# Mutations in a minibinder against an FHA domain containing protein

Target, an FHA domain containing protein: MNTTTWDDISDTTQPMRYTLALSDGQRYALTTPTLIGRNPQRDSGEESFTRIVIRDPDRTVSKTHLLIAVDSAGPYVVDRHSTNGTVVTLPDHQQILCGPGQRVRFSPGTTILFGQFTLTVELHR

Starting binder: DNPEFLKEFKTPHITLKVYEVPNGSFIFTLKLKGDEKEMKKEFKKIAKDFYKKFKSKKELKKLIKFFKNALKNR

The predicted pose of the binder on its target:
């Protein structure tokens, strides 16, 4: 699947370590493709994906809301047909409403809004 | 496979870009600068122009929700 590129992401760097900092206090190293939602379900071929469960009594987050992962071109997020959408705010304050199923690239310092929750992507070396 | 750029709607305080992905859905990008009252006035016109061009109530609803969230999360 080809991805949309509306910001420059270097493809020549050494492996980078990304950390997810969620607004509910959870923190994860982004090492494997990661599903986020109220009860994320793995599709066929996703048996190894990490699941991050969001406690969300108000049900603003979909069961499987988004996928976040890293490939050779860098980190990306995919909205999994969520009810309330997925919004990426880049460090320059540009905001992107993700198209469902589309890889959206971002840089470190990006904030991702899903329901009433956010996550921030941090870079470590 | 890249999203196709369709249209830019630009006002003094708002830049909205609209792209179409292969499945027919839209990607919106939004940049907001400055006064919230002026942005709300400008967005009303952008929404009207958007609907005139694209004739999609579904995508317009997504755009309106996106704009409201963008204001809250500035």
């Amino acid at each position: 699947m080809n991805t949309t590129t509306w910001d420059d992401i270097s493809d020549t760097t050494q492996p980078m370590r990304y950390t997810l900092a969620l607004s509910d206090g959870q923190r994860y190293a982004l090492t494997t493709p990661t599903l986020i939602g109220r009860n994320p379900q793995r599709d066929s071929g996703e048996e190894s994906f990490t699941r991050i469960v969001i406690r969300d009594p108000d049900r603003t987050v979909s069961k499987t809301h988004l996928l976040i992962a890293v490939d050779s071109a860098g980190p990306y997020v995919v909205d999994r047909h969520s009810t309330n959408g997925t919004v990426v705010t880049l460090p320059d304050h540009q905001q992107i409403l993700c198209g469902p199923g589309q890889r959206v690239r971002f840089s470190p310092g990006t904030t991702i809004l899903f329901g009433q929750f956010t996550l921030t992507v941090e870079l470590h070396r | 496979d890249n999203p196709e750029f369709l249209k830019e709607f630009k006002t003094p305080h708002i830049t909205l870009k609209v792209y179409e992905v292969p499945n027919g859905s839209f990607i919106f990008t939004l940049k907001l600068k400055g006064d919230e009252k002026e942005m709300k006035k400008e967005f009303k016109k952008i929404a009207k122009d958007f609907y005139k061009k694209f004739k999609s109530k579904k995508e317009l609803k997504k755009l309106i929700k996106f704009f409201k969230n963008a204001l809250k999360n500035r």

All structures and changes in binding described here were computed predictions, and none was checked by experiment.

Trial 1. The mutation F66I replaced Phe66, which lay in the binder's second helix and rested against the target's Val87, Gln95, Ile96 and Leu97. The result was a large predicted loss, and the starting design remained the parent sequence. The variant could not be placed on the target with confidence, so its contacts were unknown. The smaller, branched isoleucine probably could not cover the surface that the flat ring had covered.

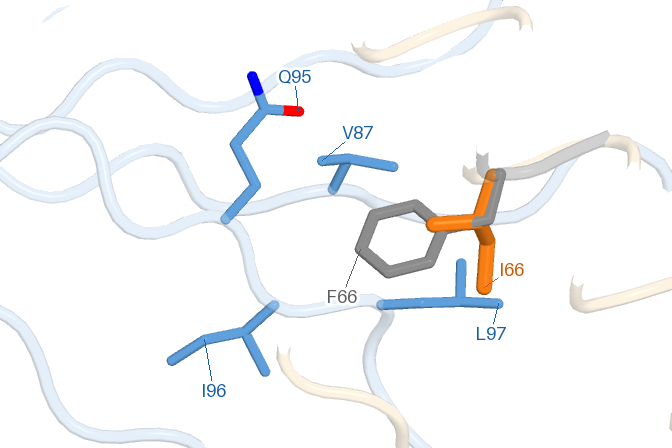
F66I laid onto the parent's pose near target Val87, Gln95, Ile96 and Leu97, with the old side chain gray, the new one orange and target residues blue. Dashes in these pictures mark polar contacts in a single prediction; some don't hold up in repeat predictions, and the text doesn't count them.

Trial 2. F66Y added a hydroxyl to the same ring, which sat against target Val87 and the stretch from Gln95 to Leu97. This was predicted to impair binding severely, and Phe66 stayed. Again, no reliable bound arrangement emerged. A buried hydroxyl needs both room and a hydrogen-bond partner, and this largely nonpolar patch may have lacked one or both.

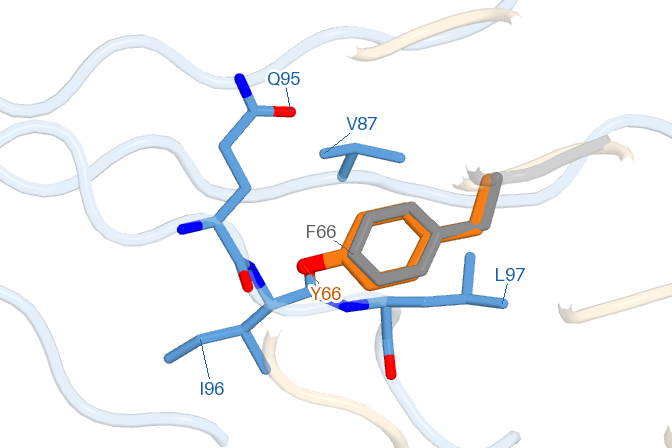
F66Y laid onto the parent's pose, beside target Val87, Gln95, Ile96 and Leu97.

Trial 3. In the binder's third strand, F26H changed a phenylalanine that only grazed target Gly99. Predicted binding was essentially unchanged, and the mutation was not kept. His26 brushed target Leu97 and Gly99, while binder Ser25 lost its packing with target Pro100, as did binder Lys62 with Leu97. Neither ring engaged the target closely, which may explain why the exchange mattered little.

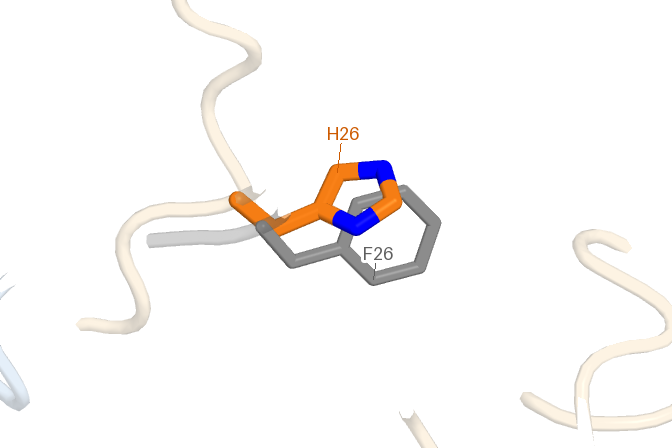
F26H, with no target residue near enough to be drawn.

Trial 4. Further along that strand, K31R replaced a lysine in marginal contact with target Asp92. It brought a predicted gain and entered the parent sequence. Arg31 formed a salt bridge with Asp92, hydrogen-bonded to that residue's backbone and lay against target Gln94. Both side chains are positive, so the benefit probably came from arginine's longer reach and its broad guanidinium group, which can engage several acceptors at once.

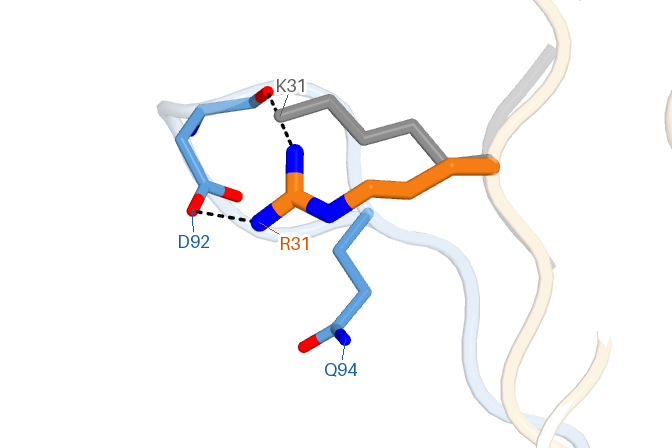
K31R beside target Asp92 and Gln94.

Trial 5. N69I altered an asparagine in the binder's second helix that had no consistent contact with the target. The mutation was predicted to improve binding and was carried forward with K31R. Ile69 made light contact with target Val87 and Leu113. A branched side chain bearing methyl groups may have suited these nonpolar neighbors better than an amide did, although such faint contacts explained the result only in part.

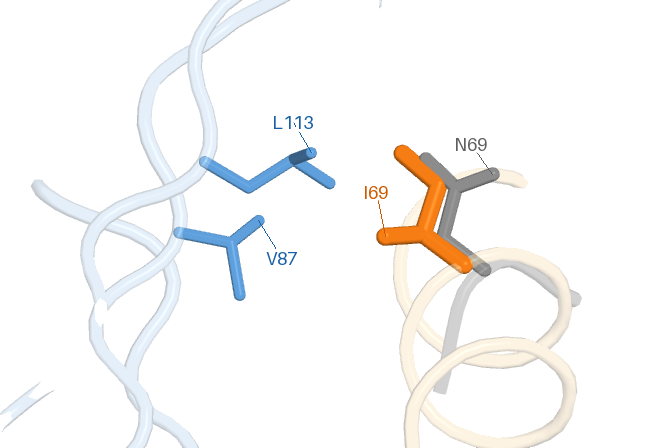
N69I beside target Val87 and Leu113.

Trial 6. I27M changed a residue of the binder's third strand that, in the parent sequence, only skimmed target Ile96, Leu97, Gly99 and Gln102. A large predicted gain followed, and Met27 joined Arg31 and Ile69 in the parent sequence. The methionine settled against target Ile96, Cys98 and Gly99, and binder Pro3 came to rest on target Gln102. Being unbranched and flexible, methionine could probably follow a surface that the stiffer isoleucine had scarcely reached.

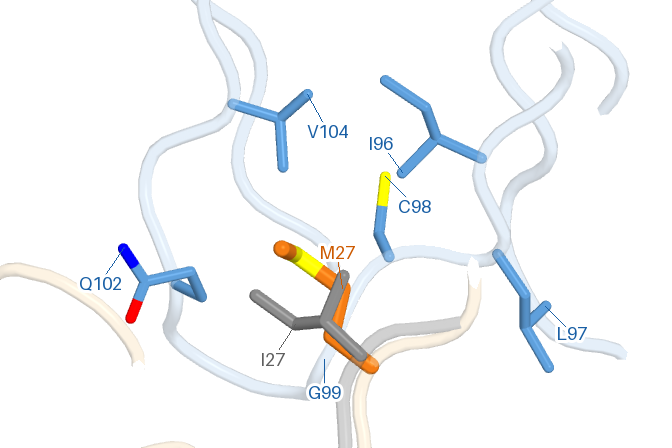
I27M among target Ile96, Leu97, Cys98, Gly99, Gln102 and Val104.

Trial 7. P3Y put tyrosine in place of the binder's loop proline that now leaned on target Gln102. The prediction showed no appreciable change, so Pro3 was retained. Tyr3 made only glancing contact with target Gln102 and Arg103, and the hydrogen bond from the backbone of binder Ala70 to target Gln95 disappeared. Close packing by this loop residue seemed to contribute little.

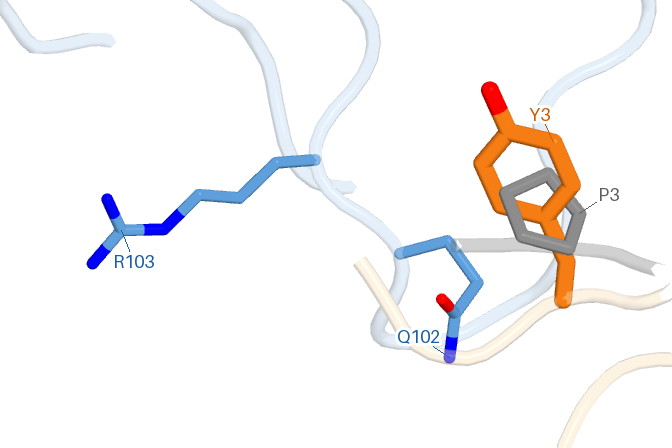
P3Y beside target Gln102 and Arg103.

Trial 8. F66L substituted leucine for the binder ring that spanned target Val87, Gln95, Ile96 and Leu97. It was predicted to diminish binding and was set aside. Leu66 still met Val87 and Leu97 but no longer packed against Gln95 or Ile96. Binder Arg31 also lost its packing with target Gln94, while binder Lys65 gained a hydrogen bond to the backbone of target Asn84. Leucine apparently supplied suitable nonpolar chemistry over too small an area.

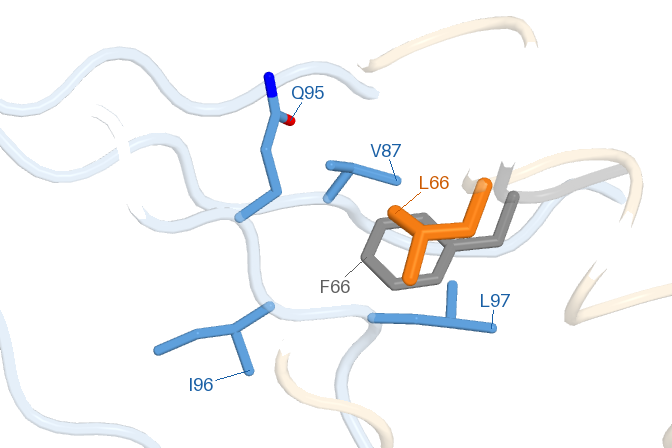
F66L beside target Val87, Gln95, Ile96 and Leu97.

Trial 9. T29Y enlarged a residue of the binder's third strand that lay against target Gln94 and Ile96. Predicted binding held about level, and the parent sequence kept Thr29. Tyr29 had the same two partners, and the binder's Leu30 backbone and Arg31 gained hydrogen bonds to Gln94. However, binder Met27 traded target Ile96 for Gln102, and binder Ala70 lost its bond to target Gln95. The larger ring seemed to redistribute contacts without a net benefit.

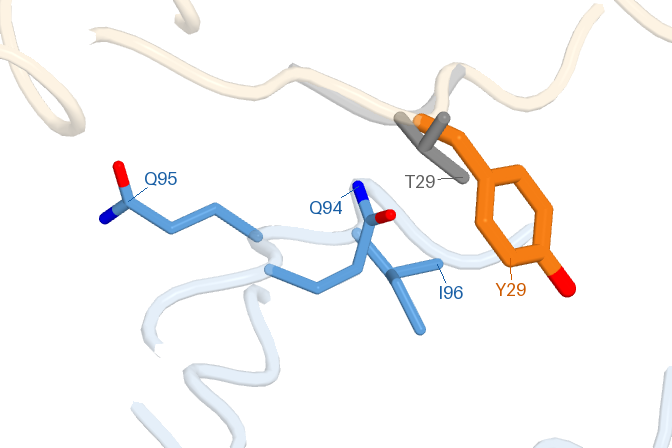
T29Y beside target Gln94, Gln95 and Ile96.

Trial 10. I69T replaced binder Ile69, which by now sat closely against target Val87 and Leu113. The mutation was predicted to be roughly neutral, and isoleucine stayed. Thr69 touched the same pair only lightly. Threonine shares isoleucine's branch at the beta carbon and retains a methyl group, both of which asparagine lacks, so those features may have mattered more than tight packing.

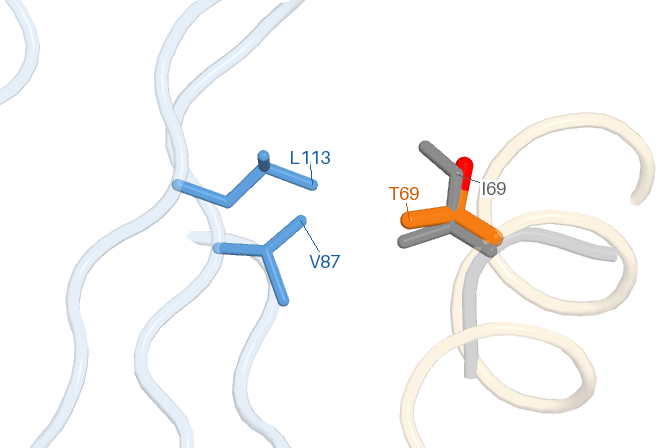
I69T beside target Val87 and Leu113.

Trial 11. F28K changed a residue in the binder's third strand that packed against target Leu97 and shared a backbone hydrogen bond with it. There was little predicted difference, and the mutation was not adopted. Lys28 preserved both interactions. Elsewhere, binder Val21 took over from Met27 in contacting target Gly99, and binder Lys62 lost its packing with Leu97. The backbone bond did not require a ring, and lysine's long hydrocarbon stem probably provided enough nonpolar surface.

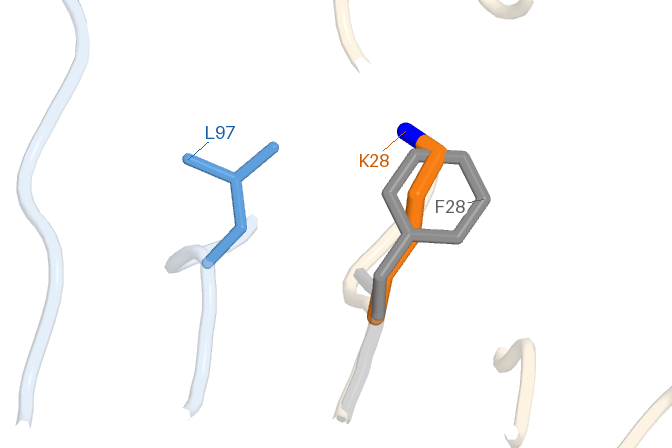
F28K beside target Leu97.

Trial 12. N23M placed methionine in a binder loop, where asparagine had made faint contact with target His81 and Pro100. Binding was predicted to remain much the same, leaving the parent sequence as it was. Met23 found no lasting partner on the target. Added nonpolar surface generally helps only when it becomes buried, and this loop seemed poorly placed to bury it in the interface.

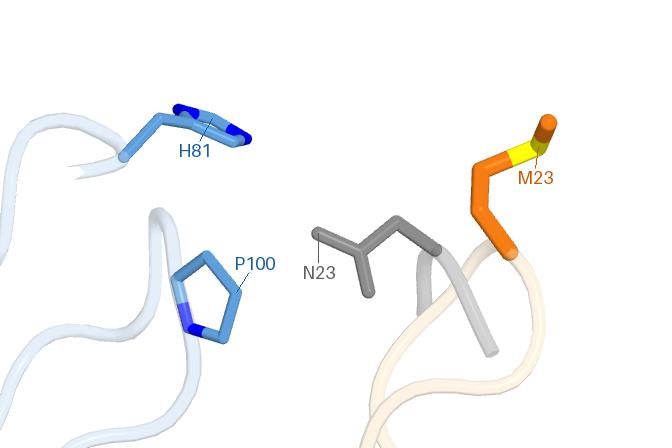
N23M near target His81 and Pro100.

Trial 13. N23W gave tryptophan to the same binder position, at the fringe of target His81 and Pro100. The predicted effect was again negligible, and Asn23 remained. Trp23 had no stable contact with the target, while packing against target Gly99 passed from binder Met27 to Val21. That even this large side chain found no partner suggested that position 23 lay outside the working interface.

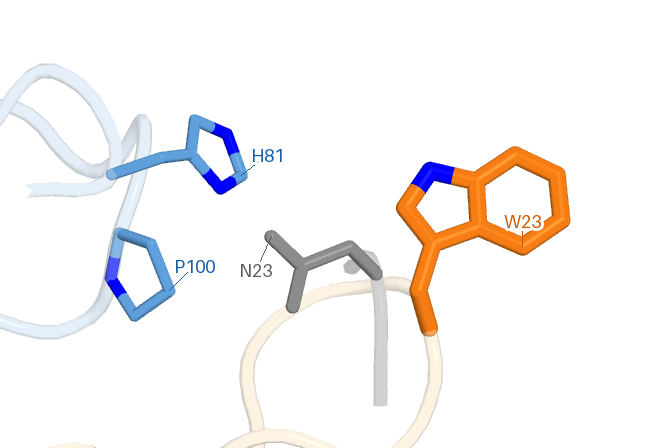
N23W near target His81 and Pro100.

Trial 14. In the binder's second strand, V21W replaced a valine resting on target Gln102. The mutation was predicted to diminish binding sharply and was dropped. Trp21 still contacted Gln102, and binder Lys65 gained a hydrogen bond to the backbone of target Thr83. But binder Pro3, Ser25 and Met27 lost their packing against target Gln102, Pro100 and Cys98, respectively. The bulky indole probably acted as a wedge, keeping its own contact while displacing its neighbors.

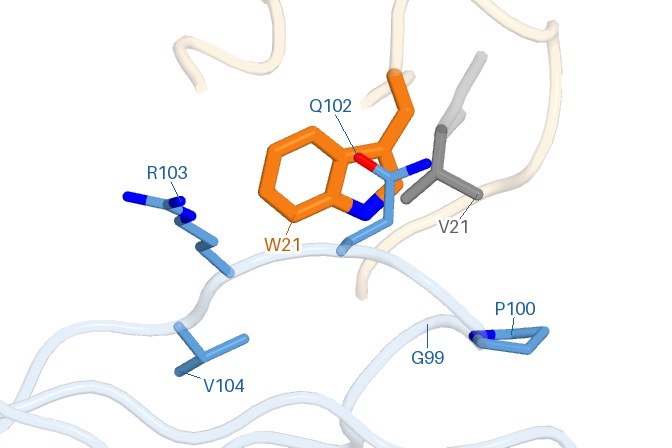
V21W among target Gly99, Pro100, Gln102, Arg103 and Val104.

Trial 15. A70M lengthened an alanine in the binder's second helix whose backbone hydrogen-bonded to target Gln95. The predicted loss was large, so Ala70 was kept. Met70 lay against target Val87 and Gln95, but the hydrogen bond was gone and binder Ile69 no longer packed against Val87. That bond had also vanished in neutral trials, so crowding between the helix and the target was the likelier cause.

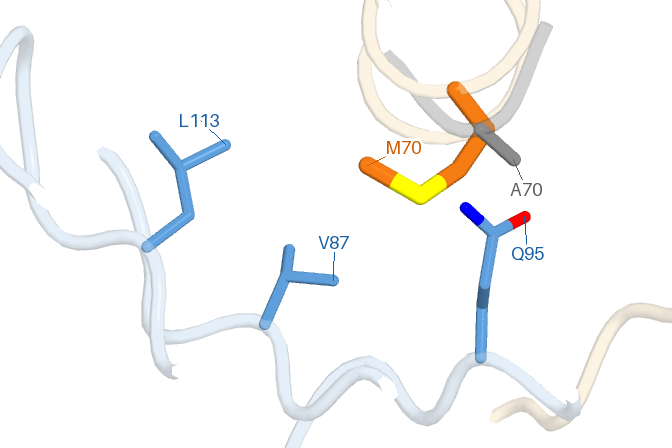
A70M beside target Val87, Gln95 and Leu113.

Trial 16. F66W introduced a larger aromatic side chain where binder Phe66 met target Val87, Gln95, Ile96 and Leu97. It was predicted to impair binding greatly, and the parent sequence stood. Trp66 reached all the same residues, yet binder Ile69 lost its packing with Val87 and binder Ala70 its bond to Gln95. The indole may have fitted only by shifting the helix, so having the same partners need not mean an equally good fit.

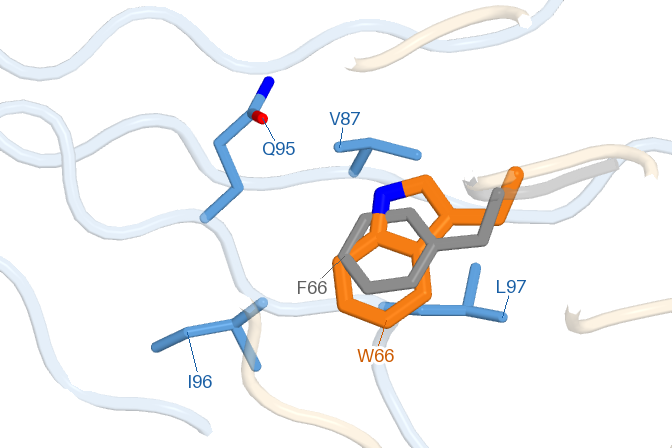
F66W beside target Val87, Gln95, Ile96 and Leu97.

Trial 17. N73Q added a methylene group to a residue of the binder's second helix that lightly brushed target Thr89, Gln95 and Leu113. Neither a gain nor a loss was predicted, and the mutation was not carried forward. Gln73 sat more closely against Leu113, while binder Ala70 lost its hydrogen bond to Gln95. These changes may have offset each other, or both may have been minor.

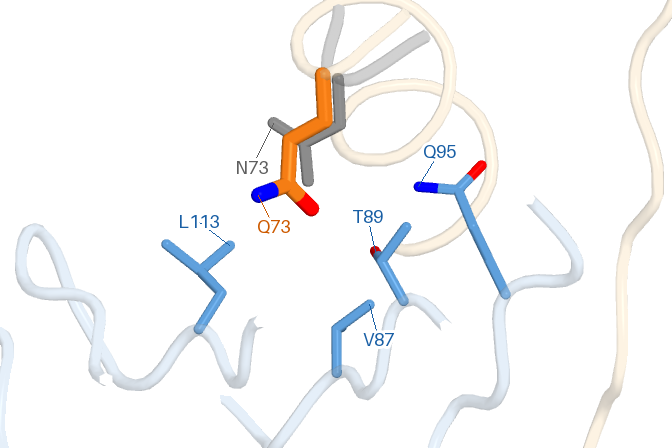
N73Q among target Val87, Thr89, Gln95 and Leu113.

The best design in the series carried I27M/K31R/N69I. It showed a large predicted gain over the starting design, and its interface was modelled with confidence.

Final binder: DNPEFLKEFKTPHITLKVYEVPNGSFMFTLRLKGDEKEMKKEFKKIAKDFYKKFKSKKELKKLIKFFKIALKNR

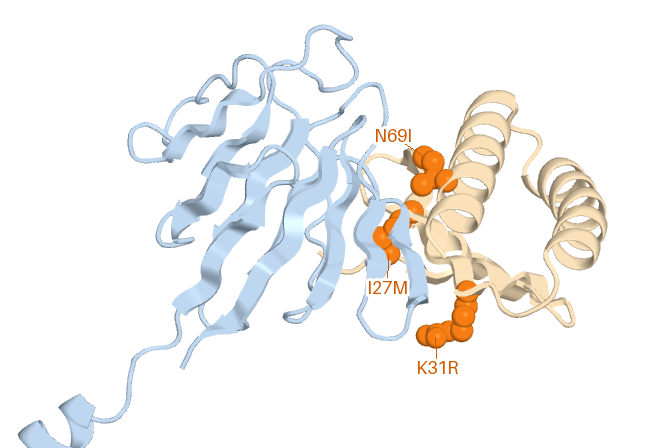
The whole final complex, with the target pale blue, the binder pale orange and the side chains changed by I27M/K31R/N69I as orange spheres.

The predictions favor a binder that pairs a strand with the target's strand through backbone hydrogen bonds, from binder residues 28 and 30 to target Leu97 and Gln95. Along that binder strand, they favor a flexible nonpolar methionine at position 27, against target Ile96, Cys98 and Gly99, and an arginine at position 31 to engage both the charge and the backbone of target Asp92. On the binder's second helix, they favor phenylalanine at position 66 over target Val87, Gln95, Ile96 and Leu97. Position 69, near target Val87 and Leu113, appears to suit a beta-branched residue, with isoleucine and threonine performing about equally.

The changes to avoid, by the same predictions, are replacing binder Phe66, where isoleucine, leucine, tyrosine and tryptophan all fell short, and adding bulk at binder Val21 or Ala70, where small side chains seem to let their neighbors reach the target. Binder positions 3, 23, 26, 28, 29 and 73 tolerated the mutations tried but offered no predicted gain.